# A nanobody against a basic patch on a BlaI-family regulator

A protein surface rich in arginine and lysine poses a double problem. The charged tips of these side chains need water or polar partners, while their long stems offer nonpolar surface to cover. Here such a surface belongs to a BlaI/MecI/CopY family transcriptional regulator from a Clostridiaceae bacterium, and the binder is a nanobody. All structures and binding outcomes below are computed predictions, and none comes from an experiment.

Target sequence: MRKSGSPRESVKESVKESVSEKAKESTKVPSKSTRISDAEWQVMNVIWNQGKTTSRDIIRQLEKETNWSEMTIRTLIGRLVKKKVAGYEIDKNDKRIYYYYPIIEREQCIKEETNIFLKKFYDGALSSMLSSFVKKDQLTREEMDELINILETSRGHFCRLDN

Starting nanobody: QVQLVESGGGLVQAGGSLRLSCAASGSIDDFMRIGWYRQAPGKQRELVAVIPIDDKIEYADSVEGRSTISSDNAKNTVYLQLSSLKPEDTAVYYCNAGIFWSSGDRDAEDYWGQGTQVTVSS

Numbering runs sequentially along each chain, without an antibody scheme. Residues belong to the binder unless marked as the target's. Each variant is built on and compared with the template, the best design so far.

## The three loops at the site

The first variant combines I28→E, at a CDR1 position with no lasting contact, and D107→W. In CDR3, D107 forms a salt bridge with target R74 and hydrogen bonds with target S55, R96, Y98 and Y100. The predicted verdict is strongly detrimental. No reliable pose emerges. Tryptophan cannot reproduce a carboxylate's network, a likely cause, although the added glutamate may contribute.

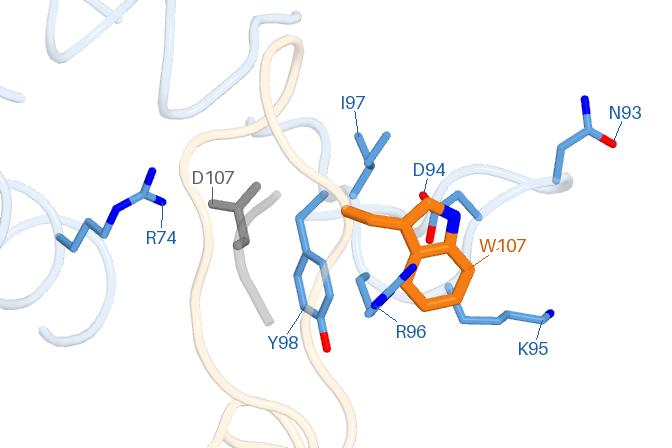
D107→W overlaid on the template pose near target R74, R96 and Y98, with the old side chain gray, the new one orange and target residues blue. Only one of the repeated predictions is pictured each time, with dashes for its possible hydrogen bonds; the text counts only contacts that most of the models share.

Next come D29→T, I34→V and D55→F. Only D29 has a steady contact, a backbone hydrogen bond to target K82. Against the template, this variant is predicted to bind far more weakly. Its placement is uncertain, and the old contacts do little to explain why.

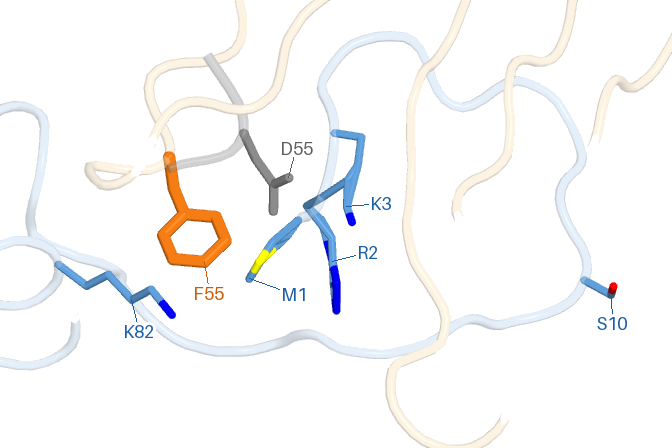
D55→F with target M1, R2, K3 and K82.

D30→G, F100→Y and A108→P alter a salt bridge to target K82, a ring against target R74 and I77, and a backbone hydrogen bond with target R96, respectively. Predicted association is disfavored, with no dependable pose. Proline lacks an amide hydrogen and could disrupt the backbone pairing, but the lost charge or added hydroxyl could also matter.

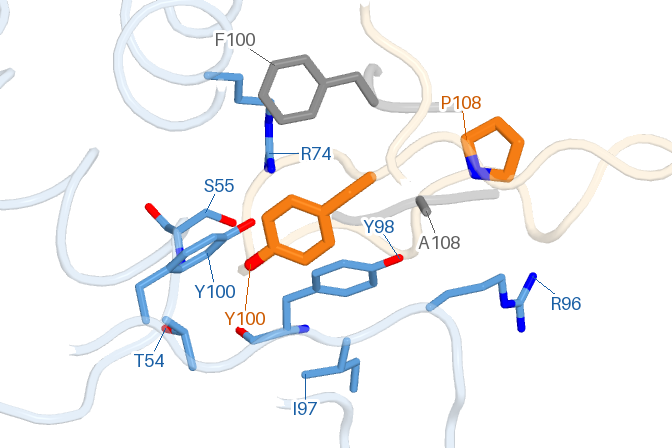
F100→Y and A108→P overlaid on the template pose near target R74, R96 and Y98.

## CDR3 and the surface around target Y98

G98→F adds a ring where there is no steady contact, while W101→A removes one that rests on target M71. The pair strengthens predicted binding and becomes the template. In a shifted pose, F98 lies against target K95 and R96, and the backbone of A101 hydrogen bonds to target R74. The new ring may cover the basic side chains' stems while alanine lets the loop settle, but their shares are unknown.

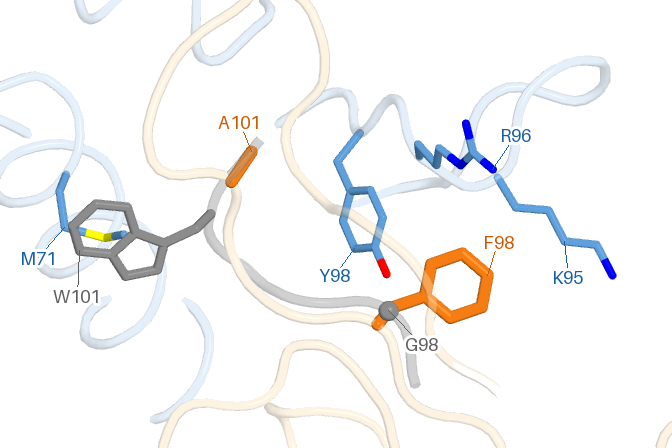
W101→A and G98→F with target M71, K95, R96 and Y98.

M32→L changes a CDR1 residue that leans on target Y98. Modelled binding is enhanced, and leucine is carried forward. It keeps that contact, the pose adjusts, and D30 regains its salt bridge to target K82. A branched, less flexible side chain may fit the aromatic ring at a smaller cost in lost motion.

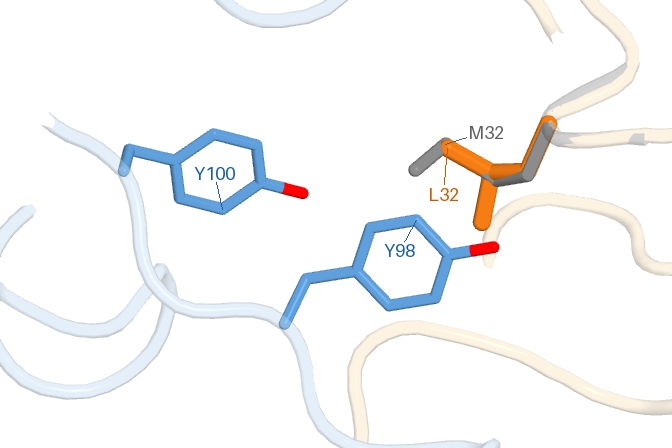
M32→L beside target Y98 and Y100, with the old binder overlaid on the new pose.

Consider R33→L, E58→Y and D110→Y. R33 grazes target I90 and Y98, E58 has no regular partner, and D110 forms a salt bridge with target R96. The binder is expected to bind much less tightly, and it cannot be placed reliably. Losing the bridge is one plausible cause, though removing three charges may also disturb the nanobody itself.

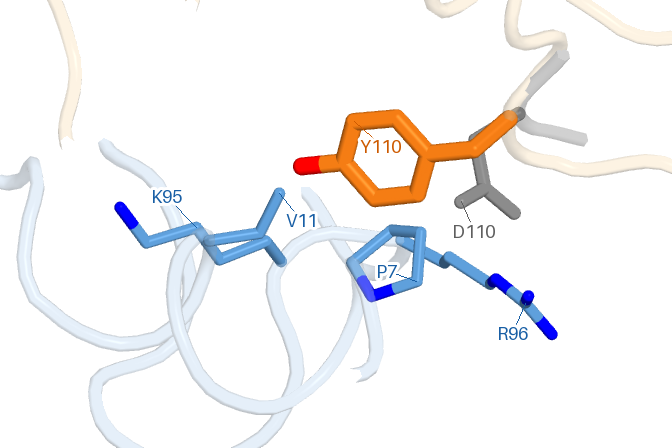
D110→Y overlaid on the template pose near target K95 and R96.

## Backbone contacts along the target's helices

D54→I, A101→L and G104→P all alter residues with backbone hydrogen bonds. D54 bonds to target K84 and touches target Y88, A101 bonds to target R74, and G104 to target E70 and R74. The computed effect is severely detrimental, leaving no credible pose. Bulkier or more rigid residues may prevent the close approach these bonds require.

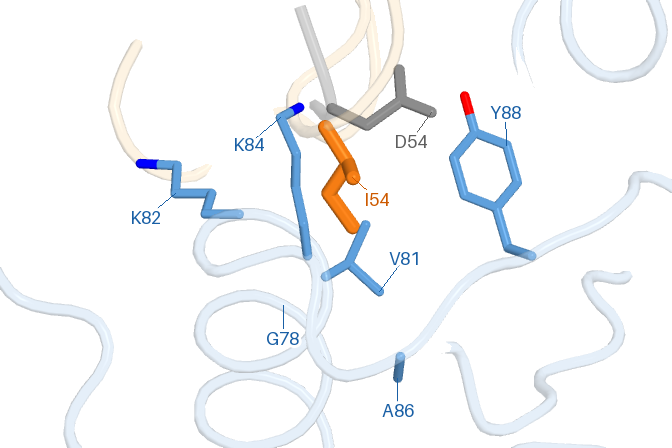
D54→I overlaid on the template pose near target K82, K84 and Y88.

The next variant carries F98→S, G104→S and R106→S. F98 now touches target K95, and G104 bonds to target E70 and R74. R106 forms a salt bridge with target D94, lies against the like-charged target R96, and bonds through its backbone to target R74. The variant is predicted to bind more weakly than the template.

The pose moves: S98 only brushes target Y98, S104 makes a backbone bond to target R56, S106 retains only the contact with target R96, and D107 loses its bond to target Y100. Shortening two large side chains probably sacrifices useful packing.

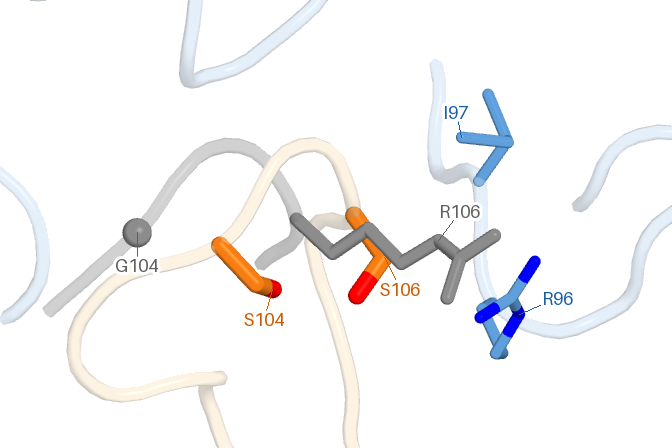
R106→S and G104→S with target R96 and I97, the old binder overlaid on the new pose.

Now take F100→M, G104→T and A108→G. F100 sits against target R74 and G78, G104 has the same backbone bonds, and A108 pairs with the backbone of target R96. Predicted association is favored, making this the new template.

After a shift, M100 contacts target R74 and T75, T104 makes a backbone bond to target R56, and G108 scarcely reaches target R96. S103 gains a backbone bond to target E70, D107 recovers its bridge to target R74, and F98 moves from target K95 to Y98. D30 loses its bridge to target K82. The gain may reflect reseating of the whole loop, and no single substitution can claim it.

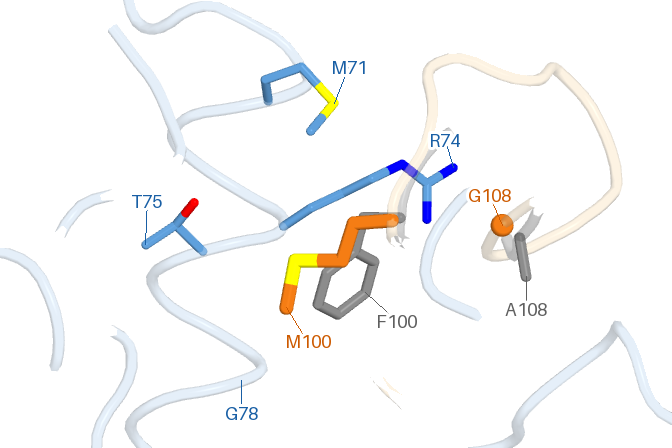
F100→M and A108→G with target M71, R74, T75 and G78, the old binder overlaid on the new pose.

## The target's D94–I97 loop and the CDR2 edge

R106→Y replaces the arginine that bridges to target D94 while sitting close to target R96. It leaves predicted binding essentially unchanged, so the template stays. Tyrosine keeps the backbone bond to target R74, hydrogen bonds to target R96, and lies against that residue and target I97. These contacts and relief of charge repulsion plausibly offset the lost bridge.

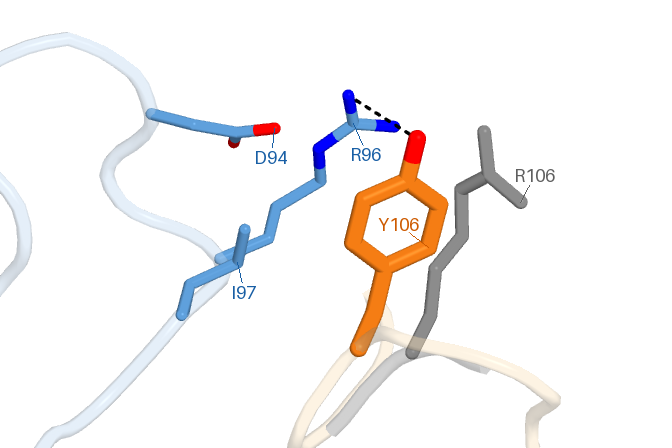
R106→Y with target D94, R96 and I97.

P52→S and D54→E in CDR2 come with G108→P. P52 and G108 lightly touch target Y88 and R96, respectively, while D54 contacts target K84 and Y88. Modelled binding is sharply diminished, with no settled pose. Preserving the charge at 54 does not protect this combination, and moving proline out of one loop and into another may distort both.

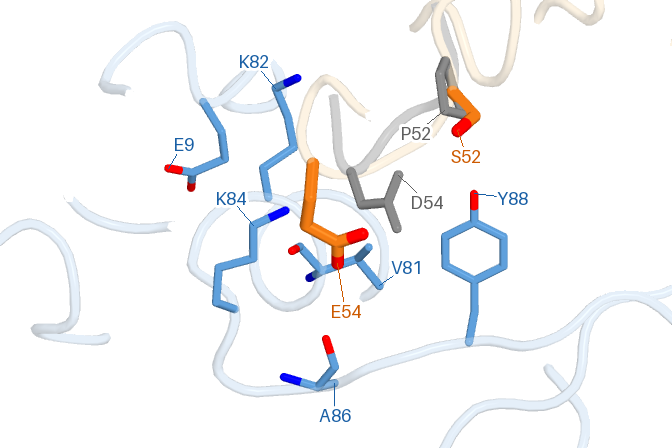
D54→E and P52→S overlaid on the template pose near target K84 and Y88.

D30→N and D55→G remove two charges that have no steady target partner in this template. The binder is expected to bind about as tightly, and neither is adopted. The replacements also make no lasting contact, suggesting that these two charges are dispensable here.

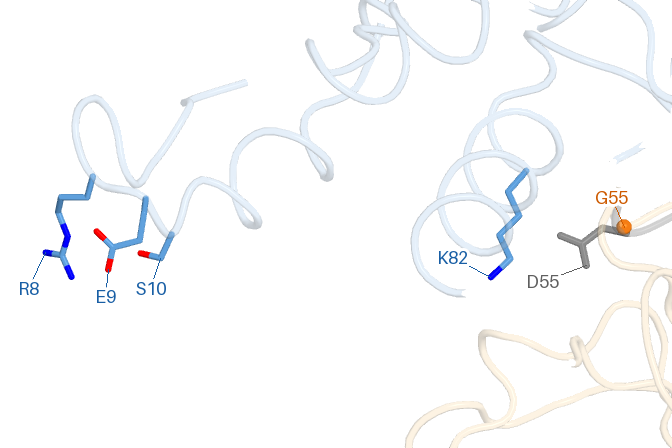
D55→G with target R8, E9, S10 and K82.

## Around target R74

D55→G returns with A101→P, at a position whose backbone bonds to target R74. The predicted verdict is strongly detrimental. The pose shifts, P101 only skims target R74, and S103 loses its bond to target E70. Since D55→G was tolerated in the preceding variant, proline is the likely cause, presumably by constraining the backbone.

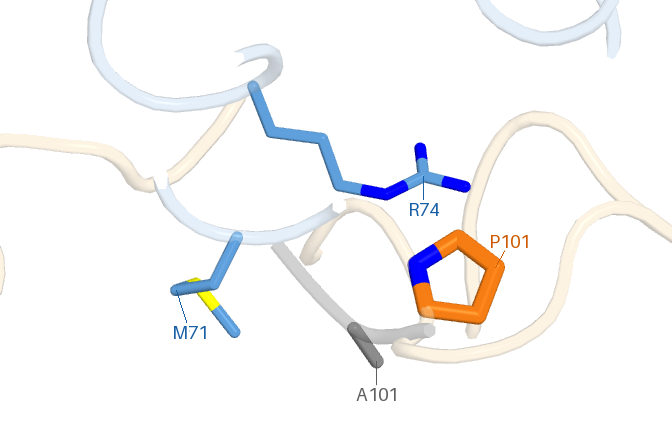
A101→P with target M71 and R74.

F31→I, at a site without steady contact, accompanies R106→Y, which again replaces the partner of target D94. Variant and template are predicted to bind about equally, and the template is retained. Despite a pose shift, Y106 repeats its earlier contacts and I31 makes no lasting ones, so the ring at 31 appears unnecessary.

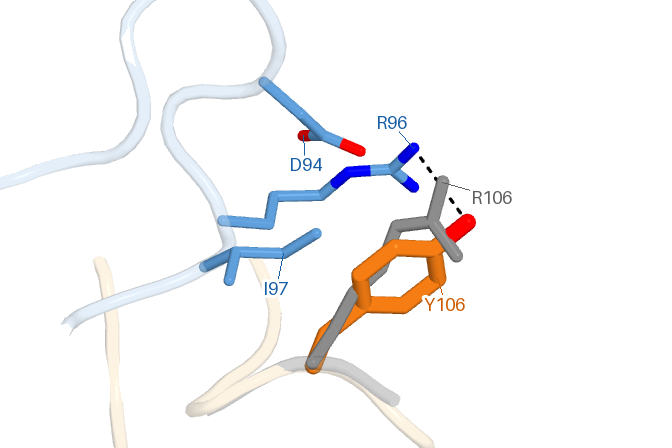
R106→Y, in the variant with F31→I, beside target D94, R96 and I97.

D29→G, F98→D and G108→D follow. D29 now has no regular contact, F98 rests against target R96 and Y98, and G108 grazes target R96. Predicted association is heavily disfavored, and the pose is unresolved. Acids do not automatically suit a basic surface: aspartate at 98 probably gives up packing and is costly to shield from water.

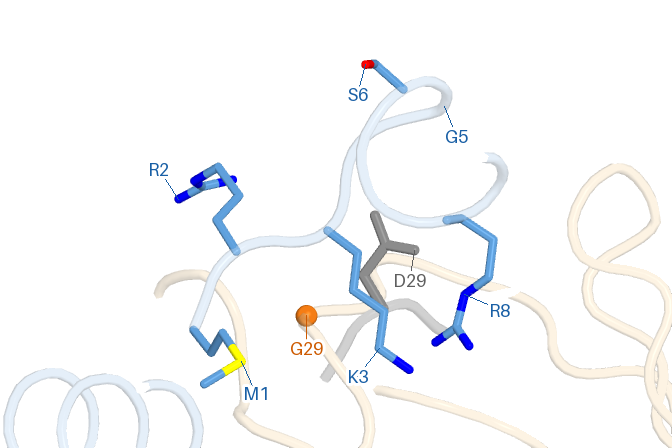
D29→G with target M1, R2, K3 and R8.

D55→L changes a residue with no steady contact, and M100→L changes one lying against target R74 and T75. Together they greatly weaken predicted binding. L55 finds no partner, and in the shifted pose L100 touches only target T75. The backbone bonds from A101 to target R74 and T104 to target R56 disappear. Leucine may fit this helix surface less well than flexible methionine, although L55 is not cleared.

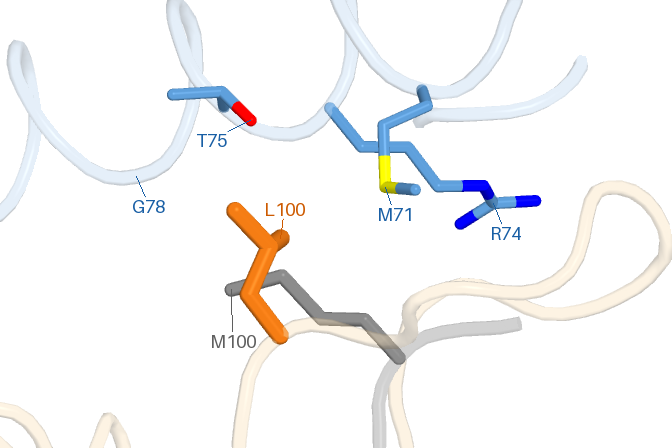
M100→L with target M71, R74, T75 and G78.

## The patch between target G78 and Y88

I53→E alters the CDR2 residue nestled among target G78, V81, K82 and Y88, while R106→W alters the one contacting target R74, D94 and R96. Modelled binding is greatly diminished, with no trustworthy pose. Burying a carboxylate in a largely nonpolar patch is a likely penalty. Tryptophan could also be too bulky, even though tyrosine fits at 106.

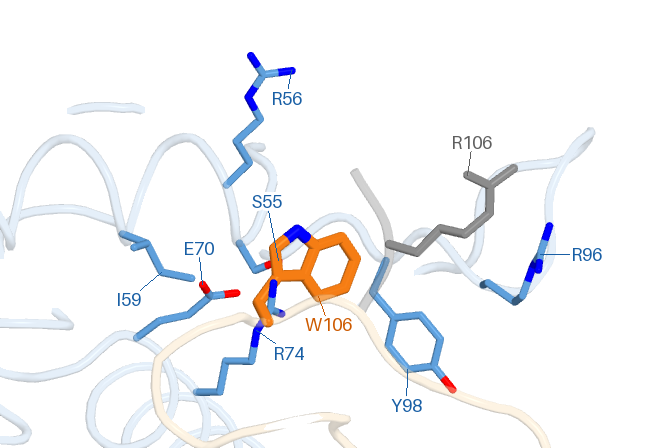
R106→W overlaid on the template pose near target R56, R74 and R96.

F31→T, I53→Q and A101→Q change, respectively, a residue without steady contact, that same nestled isoleucine, and a backbone partner of target R74. The binder is expected to bind far less tightly, and its position is uncertain. Even a neutral polar group may suit the patch at 53 poorly, but crowding at 101 or the change at 31 could contribute.

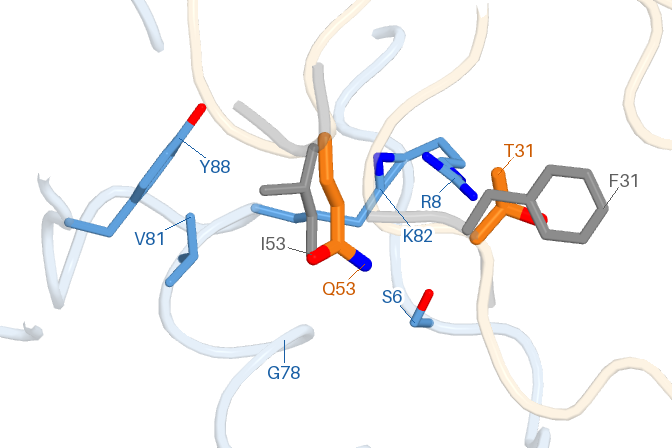
I53→Q and F31→T overlaid on the template pose near target V81, K82 and Y88.

## What the target asks of a binder

The best design carries M32→L, G98→F, F100→M, W101→A, G104→T and A108→G. It has a confidently modelled interface and is predicted to bind far better than the starting nanobody.

Final sequence: QVQLVESGGGLVQAGGSLRLSCAASGSIDDFLRIGWYRQAPGKQRELVAVIPIDDKIEYADSVEGRSTISSDNAKNTVYLQLSSLKPEDTAVYYCNAFIMASSTDRDGEDYWGQGTQVTVSS

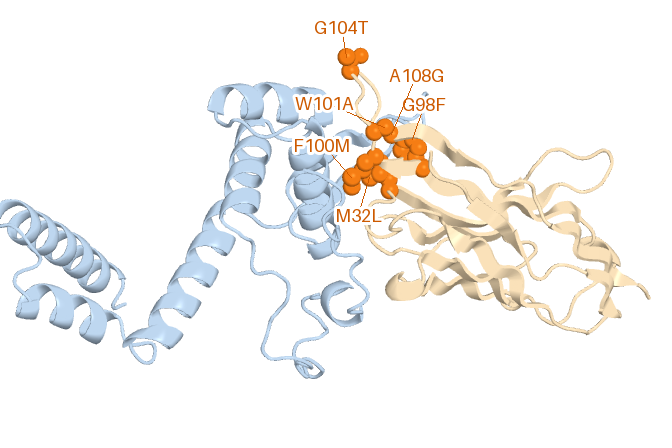
The final complex, with the target pale blue, the binder pale orange and side chains that differ from the start as orange spheres.

The predictions favor a CDR3 that surrounds target R74 with the carboxylate of D107, the flexible chain of M100 and backbone hydrogen bonds from positions 101, 103 and 106. Small residues at 101 and 108 fit this arrangement, as does T104, whose backbone reaches target R56. Position 106 accepts arginine or tyrosine.

They also favor nonpolar packing on either side: L32 and F98 against target Y98, and I53 against target V81 and Y88, with D54 alongside. Only leucine at 32 improves predicted binding as a lone substitution, so the other preferences are less certain.

The predictions argue against proline at 101, 104 or 108, polar replacements at 53 or 98, leucine at 100, and bulky residues at 101 or 107. These warnings come from combined substitutions, with the clearest case against proline at 101.